Reshaping a minibinder interface on an acyl-CoA thioesterase

A methionine sits on an accessible beta strand of the target, an acyl-CoA thioesterase from the Terrabacteria group, in a site that also takes in neighboring helices and loops. The structures and outcomes described here are computed predictions, not measurements, and real binding may differ.

Target sequence: MKSVMTIEPRYQETDQMGVIHHSVYPIWYEMGRVKFCDDIGIPFSKIEDQNIRLAMVEMKSTFRKPSKFGETLTQRTLLIALSGVQMNFRYELFNKDNELIHIGETRLVWLNEQFKPTNIEKSNPEIFKIFNKNVE

Starting binder, 85 residues: GKDVEAELPVKVIIESPDGGEKRVVDAIATVIVDPNGDITITLKIADDEDYFPPFKSALGFFIVVVDDQELEDAIQKLKDELKNN

Structure prediction before any mutation:
């Protein structure tokens, strides 16, 4: 499963060097995760209703080429690894020339209502099954 | 050519997506510069067993802002090391 969205960088996201500030990319990653969940039929509100949460424990960003205001970019979001306790997402950002300019990866851990790691394969098997069908 | 690498402690600012709450946490940054000049930064910001996200959002979202001074110095030092190859 590849979730695809269009990114249009905003002028206010530009740094002094005329390129998108590095702190903006994690925002785009989060938008990608939300869309991924929508695309697979588990909107974010349904996850919240089950009182389970995700915590980011690792983020990896690879900067190849900058992005700028006025560009239209394509982001692909993929679930590349899944267990009962964690999810790994990959984010691929392409410019108009279809060049891969940026790669993101996030590792997230499932938490229960007490903010402790939990195994959703056991506690929420229907949600786990849907994510598991969509691992790339 | 071989990749060059550095590891350093950093502070990361985590913000809720609704703009209500902001936390500063300790993390370890690993910086890799490859022979093509691509820069990879890995932030490890929580131990799996002791992590407690404070946010209301179910997706545990955060915005990461890293103190750039020491990180920029590390990146430049790695670029200089590549020139010796």
């Amino acid at each position: 499963m590849k979730s695809v969205m269009t990114i249009e960088p905003r002028y206010q996201e530009t740094d002094q060097m005329g390129v998108i500030h590095h702190s903006v990319y994690p925002i785009w990653y989060e938008m990608g995760r939300v869309k991924f969940c929508d695309d697979i039929g588990i909107p974010f509100s349904k996850i919240e209703d089950q009182n389970i949460r995700l915590a980011m424990v690792e983020m990896k960003s690879t900067f190849r080429k900058p992005s700028k205001f006025g560009e239209t970019l394509t982001q692909r979001t993929l679930l590349i690894a899944l267990s009962g306790v964690q999810m790994n997402f990959r984010y691929e950002l392409f410019n108009k020339d279809n060049e891969l300019i940026h790669i993101g990866e996030t590792r997230l851990v499932w938490l229960n209502e007490q903010f402790k790691p939990t195994n959703i394969e056991k506690s929420n098997p229907e949600i786990f099954k849907i994510f598991n069908k969509n691992v790339e | 050519g071989k990749d060059v690498e550095a590891e350093l402690p950093v502070k990361v600012i985590i913000e809720s997506p609704d703009g209500g709450e902001k936390r500063v946490v300790d993390a370890i940054a690993t910086v890799i510069v490859d022979p093509n000049g691509d820069i990879t930064i890995t932030l490890k910001i929580a131990d799996d067993e002791d992590y407690f996200p404070p946010f209301k959002s179910a997706l545990g979202f955060f915005i990461v802002v890293v103190d750039d001074q020491e990180l920029e110095d590390a990146i430049q030092k790695l670029k200089d090391e590549l020139k010796n190859n």

That methionine is target M56. Just beyond it, binder I39, I41, L43 and I45 pair backbone to backbone with target F63, S61, M59 and V57, and binder D38 forms a salt bridge with target R64. The following binder loop reaches target F115, F44 and L54. Every swap below is in the binder.

The first step applies I45P/L59I to the starting design, where I45 pairs with and rests on target V57 and L59 lies against target F44 and L54. The change is computed to be favorable and becomes the current lead. Proline has no backbone NH to donate, and P45 only grazes V57, while I59 keeps F44. Binder Y51 gains target V109 and L111, and binder P17 gains target E30. This added packing may outweigh the shorter strand pairing.

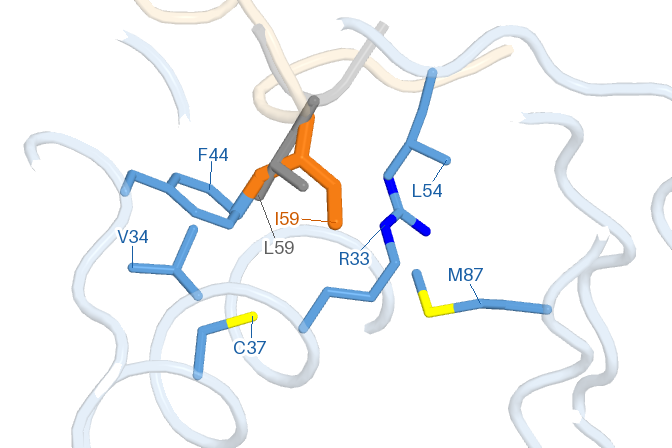
L59I beside target V34, C37, F44 and L54, with the old side chain gray, the new one orange and target residues blue. Only one of the repeated predictions is pictured each time, with dashes for its possible hydrogen bonds; some don't hold up in repeat predictions, and the text doesn't count them.

Next comes F52A/P54K, in the loop. F52 packs against target M56 and shares a backbone hydrogen bond with it, and P54 rests on target L111 and F115. This pair is computed to be unfavorable, so the lead stays. A52 touches target A55 instead, K54 finds no stable partner, and binder Y51 loses its hold on target A55, L111 and F115. A small side chain and a charged one probably cover this nonpolar surface poorly.

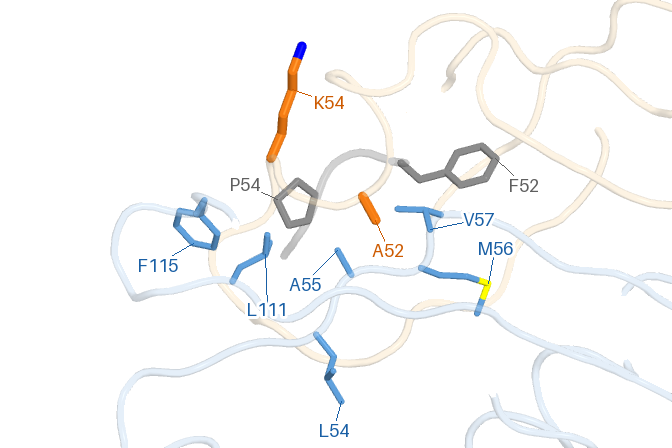
F52A/P54K with target A55, M56, L111 and F115.

In P17L/K56G/F62Y, the old P17 touches target E30, K56 bonds through its backbone to target R53 and leans on F115, and F62 covers target P26, I27 and E30. The computed result is favorable, and all three swaps join the current lead. L17 spreads over target I27, E30 and M31 and adds a backbone hydrogen bond to E30. G56 keeps the R53 bond, and Y62 keeps its predecessor's partners. Binder F55 and S57 gain target R53 and F44, respectively. Fuller coverage of the helix plausibly helps, despite binder D18 now lying near the like-charged E30.

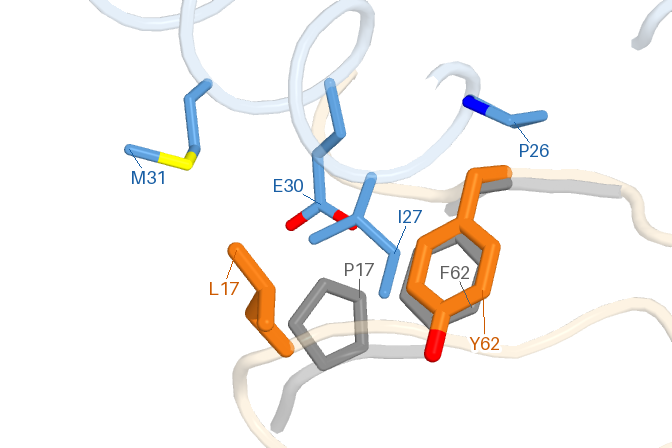
F62Y and P17L against target P26, I27, E30 and M31.

D50S/Y51M/F52Y alters consecutive loop residues. D50 grazes target V57, Y51 lies across target A55, V57, V109, L111 and P117, and F52 holds target M56. The step is computed to be strongly unfavorable and is dropped. The binder shifts: S50 and M51 make no lasting contact, Y52 moves to L111 and P117, and binder G56 takes over the bond to M56. Losing the broad ring at 51 may let the loop slip out of register.

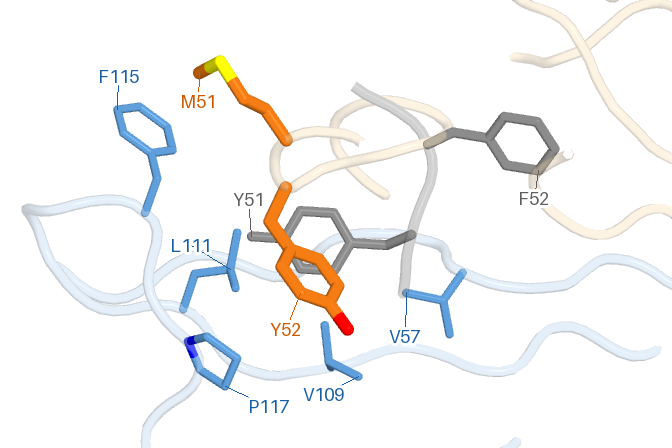
Y51M/F52Y near target V57, V109, L111 and P117, with the old binder overlaid on the new pose.

With S16V/I41F/F55M, the residues replaced are S16, which brushes target E30; I41, which pairs with target S61 and packs against F63; and F55, whose backbone bonds to target R53. The combination is computed to be much less favorable than the lead. F41 keeps the pairing but loses the packing, V16 and M55 have no steady partners, and binder L17 leaves target I27 and E30. A ring may fit position 41 poorly, though the losses are too scattered to assign.

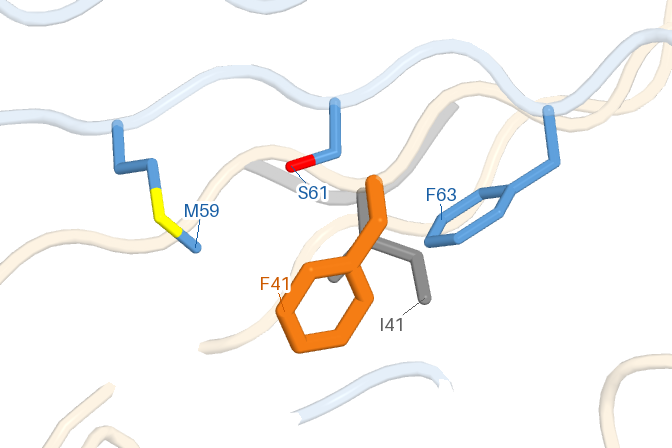
I41F beside target M59, S61 and F63.

F52A/D68E changes the ring on target M56 and the aspartate that touches and hydrogen-bonds to target H22. Its computed effect is strongly unfavorable. In a shifted pose, A52 only brushes target F115, binder F55 moves onto target M56 and V57, and E68 bonds to target H21 instead. The loop seems to rearrange to cover the surface F52 vacates.

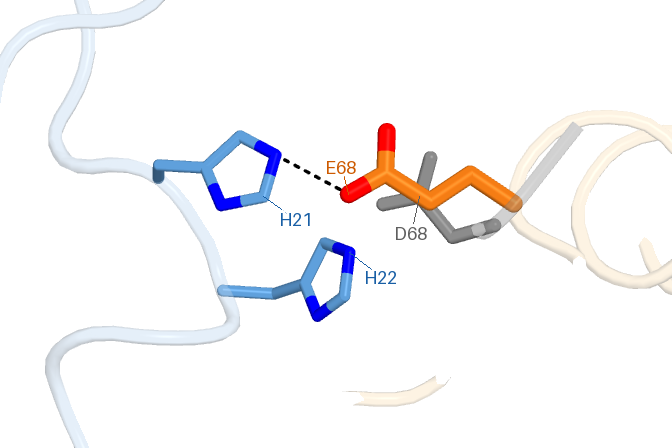
D68E with target H21 and H22.

F52A/G60Q combines the same swap at target M56 with one at a glycine that skims target E30 and V34. This is computed to be unfavorable by a wide margin. A52 has no stable contact, and binder Y51 loses target V109. Q60 does reach target E30 and F44, but that apparently cannot make up for a loosened loop.

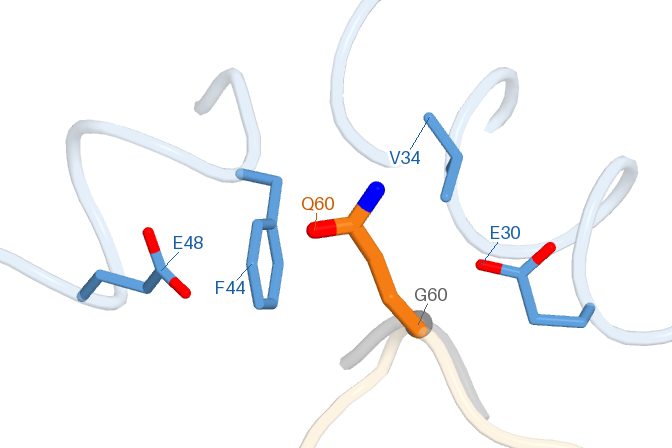
G60Q among target E30, V34, F44 and E48.

The step Y51M/D68E replaces the tyrosine spanning the nonpolar patch around target V109 and the aspartate at target H22. It is computed to be unfavorable. M51 keeps target A55, V109 and L111 but misses V57 and P117, while E68 bonds to both target H21 and H22. A narrow, flexible methionine likely fills the patch less well than a ring.

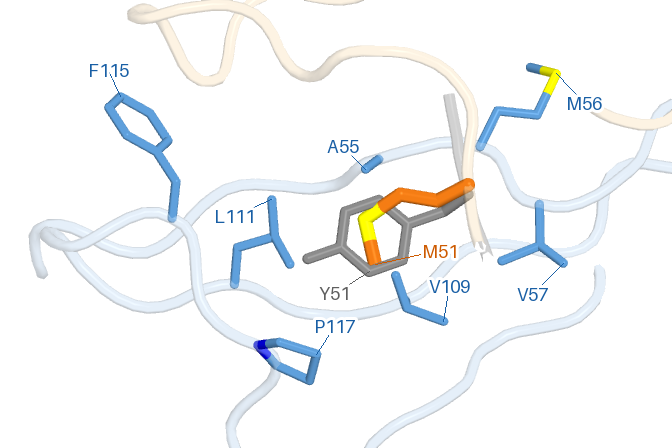
Y51M over target A55, V57, V109, L111 and P117.

D26P/G60Q involves D26, a strand residue with no regular target contact, and G60, at the fringe of target E30 and V34. The computed outcome is unfavorable. Binder P26 stays off the target, Q60 merely grazes E30, and binder L17 loses target I27 and E30. Proline may disturb the binder's own strand, or glutamine may suit the loop less well than glycine.

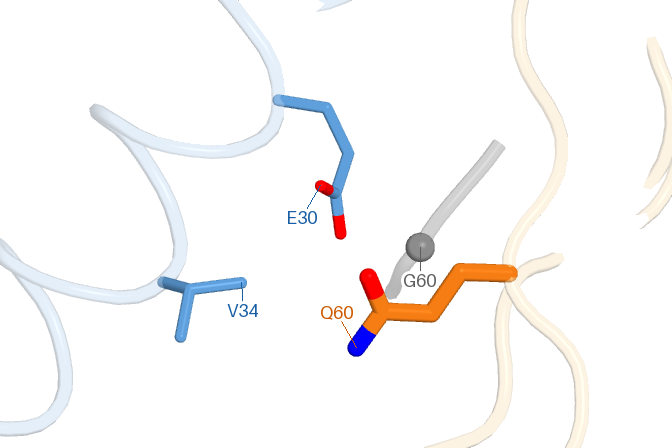
G60Q near target E30 and V34, with the old binder overlaid on the new pose.

In F52A/G56W, F52 starts on target M56 and G56 has a backbone bond to target R53. Together the swaps are computed to be highly unfavorable. The binder repositions so that W56 pairs with and packs against M56, A52 just reaches target F115, and binder L17 leaves target I27 and E30. Covering M56 from another loop position appears to cost contacts on the helix.

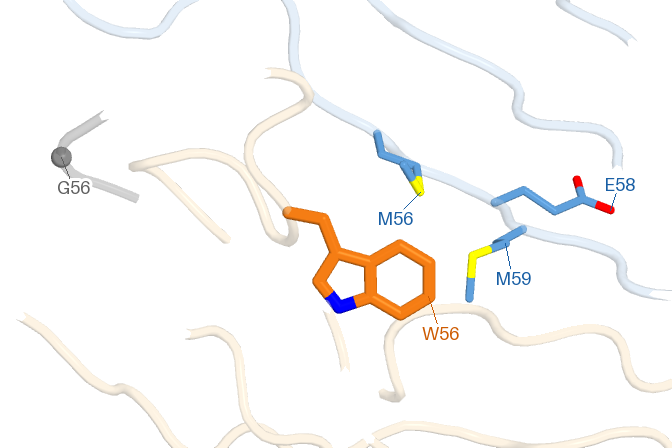
G56W by target M56, E58 and M59, with the old binder overlaid on the new pose.

L17I/F52A/Y62N changes L17 and Y62, which together cover target P26, I27, E30 and M31, along with F52 on target M56. The design is computed to be far less favorable than the lead. The pose moves, leaving I17 scarcely on E30, N62 on I27 alone and A52 at the edge of target F115. Weakening the helix and strand contacts at once probably explains the size of the drop.

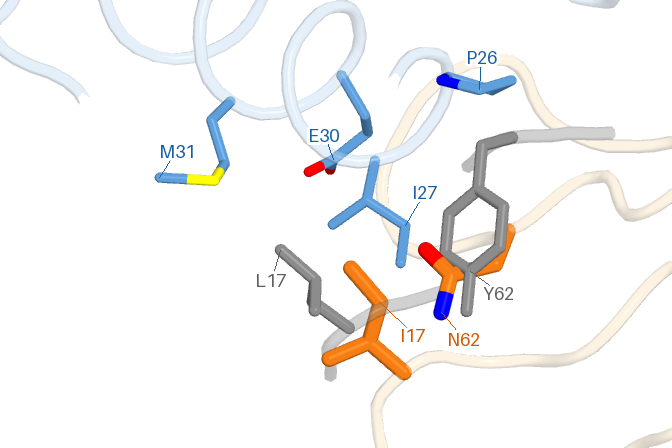
Y62N and L17I facing target P26, I27, E30 and M31.

Y51L/F52W/D68Q acts on the residues that meet the target's V109 patch, M56 and H22, respectively. A strongly unfavorable effect is computed. W52 preserves both the bond and the packing at M56, but L51 reaches only target A55 and V57, and Q68 moves to target H21. Reduced coverage of the patch is a plausible cause, though no swap is tested alone.

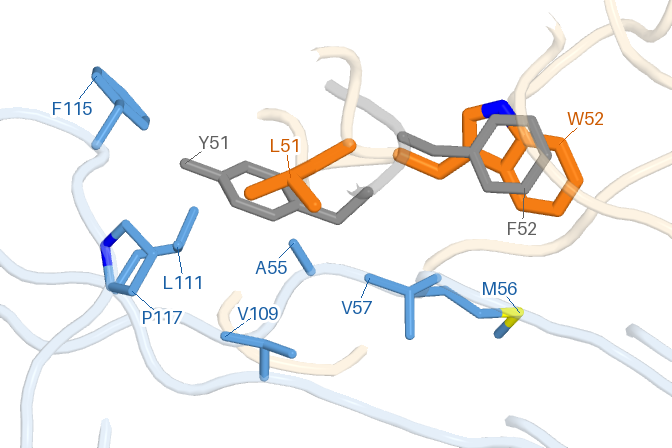
Y51L/F52W with target A55, M56, V57, V109 and L111.

For T42D/L43F/S57L, the lead has T42 against target E58, L43 paired with target M59, and S57 on target F44. The set is computed to be unfavorable. F43 keeps the pairing and adds packing on M59, and L57 stays on F44. D42 touches target K60 but also puts a negative charge beside E58, and that repulsion may offset the gains.

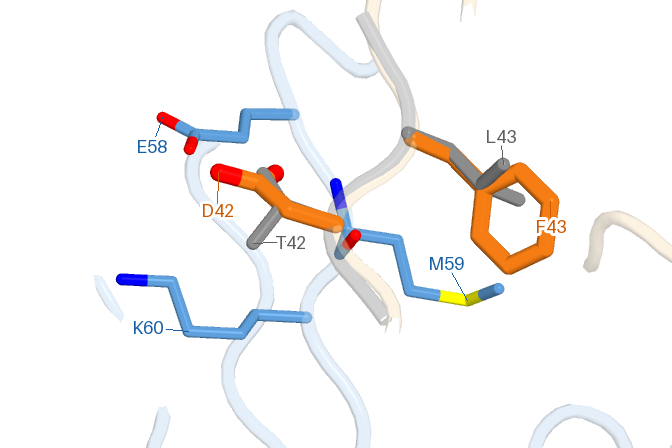
T42D/L43F along target E58, M59 and K60.

S16E/L43E/Y62K puts charges where S16 brushes target E30, L43 pairs with target M59, and Y62 covers target P26, I27 and E30. The computed change is heavily unfavorable. E43 retains the backbone bond, E16 has no lasting contact, and K62 only skims I27, forming no salt bridge with E30. This helix face seems to suit a ring better than a complementary charge.

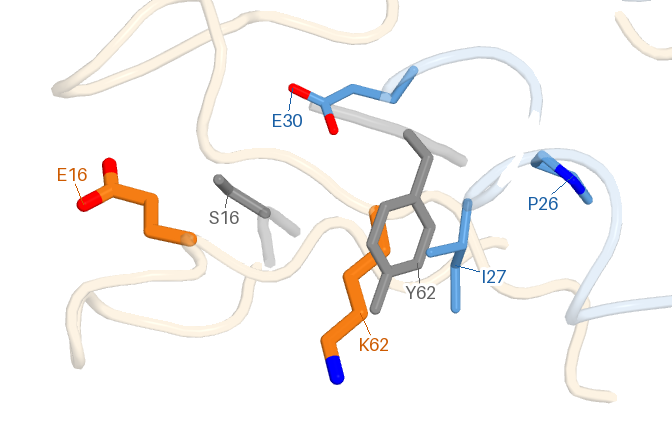
Y62K and S16E near target P26, I27 and E30.

A58S/G60E/F61Q lies at the loop's far end. A58 pairs with target L54 and touches F44 and R53, while G60 skims target E30 and V34. F61 lies against target L54, A55, M56 and L108, with a backbone bond to R33. The step is computed to be unfavorable. S58 just brushes target E48, E60 sits near the like-charged E30, and Q61 has only a backbone bond to E30. Lost nonpolar packing and repulsion probably both contribute.

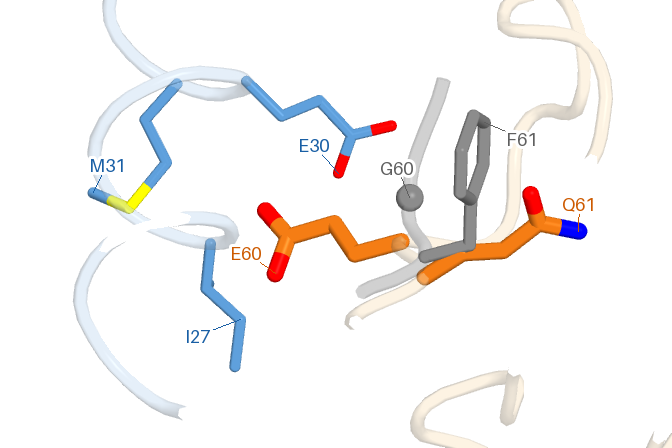
F61Q and G60E by target I27, E30 and M31, with the old binder overlaid on the new pose.

D50Q/F52Y/G60V replaces F52 on target M56 and two lightly engaged residues, D50 by target V57 and G60 by target E30 and V34. Against the lead, it is computed to be unfavorable. Q50 and Y52 keep the old contacts and V60 packs against target E30 and F44, but binder L17 loses target I27 and M31 and its bond to E30. A side chain at 60 may alter how the binder sits on the helix.

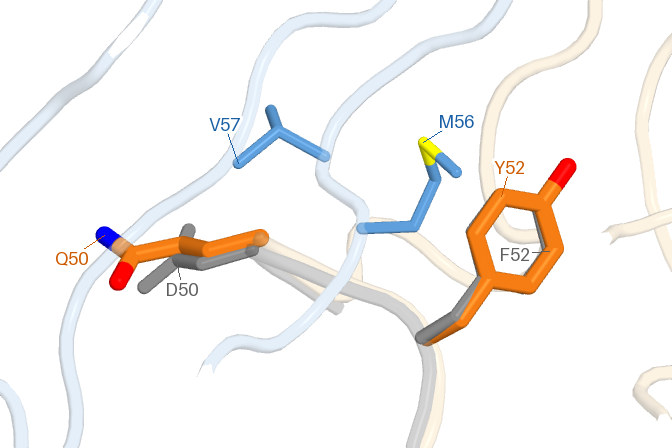
F52Y and D50Q beside target M56 and V57.

P53R/I63F changes a loop proline with no consistent target partner and a strand isoleucine resting on target M56. The computed effect is unfavorable, and the lead is retained. Binder R53 bonds to the backbone of target F115, and binder F63 still meets M56, yet binder L17 loses much of its helix contact. The local contacts do not explain that loss.

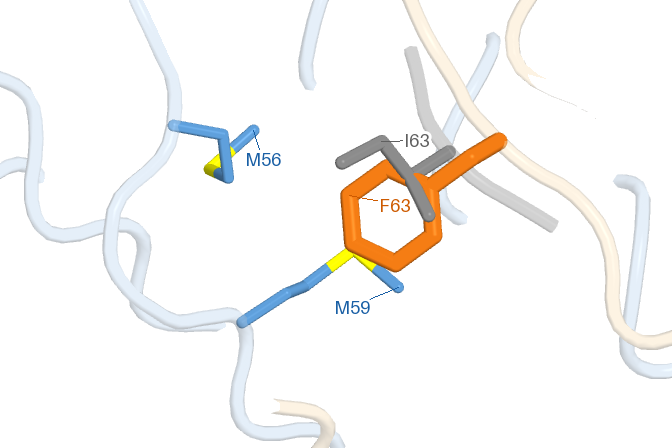
I63F next to target M56 and M59.

The best design overall carries P17L/I45P/K56G/L59I/F62Y. It is computed to be far more favorable than the start, with a confidently predicted interface.

Final binder: GKDVEAELPVKVIIESLDGGEKRVVDAIATVIVDPNGDITITLKPADDEDYFPPFGSAIGFYIVVVDDQELEDAIQKLKDELKNN

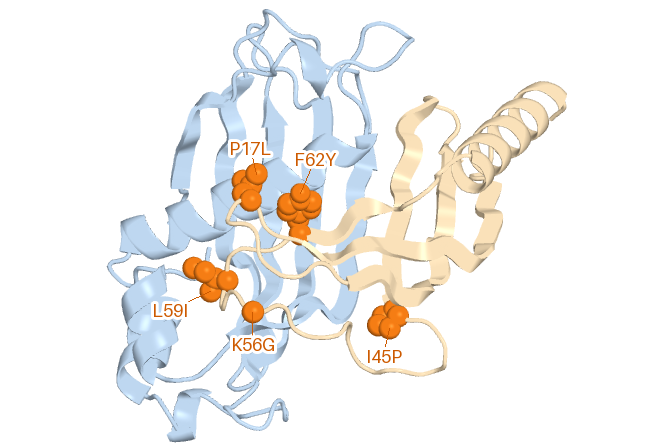
The final complex, with the target pale blue, the binder pale orange and side chains that differ from the start as orange spheres.

The predictions favor a binder strand, through positions 39, 41 and 43, paired with target F63, S61 and M59, with an acidic residue at 38 facing target R64. In the loop they favor aromatic side chains: Y51 across target V109, L111 and P117, F52 on target M56, and F61 against target L54 and L108. Binder A58 and I59 add aliphatic packing around target F44. On the helix bearing target I27, E30 and M31, the favored pair is leucine at 17 and an aromatic ring at 62. Binder D68 supplies a hydrogen bond to target H22.

The predictions disfavor designs that remove the rings at binder positions 51, 52, 61 or 62, replace the glycine at 60, or add acidic residues beside target E30 or E58. Since the swaps always come in groups, these preferences are inferences. A new local contact often comes with lost packing elsewhere, especially at binder L17, so the favored designs hold the strand, the nonpolar patch and the helix at the same time.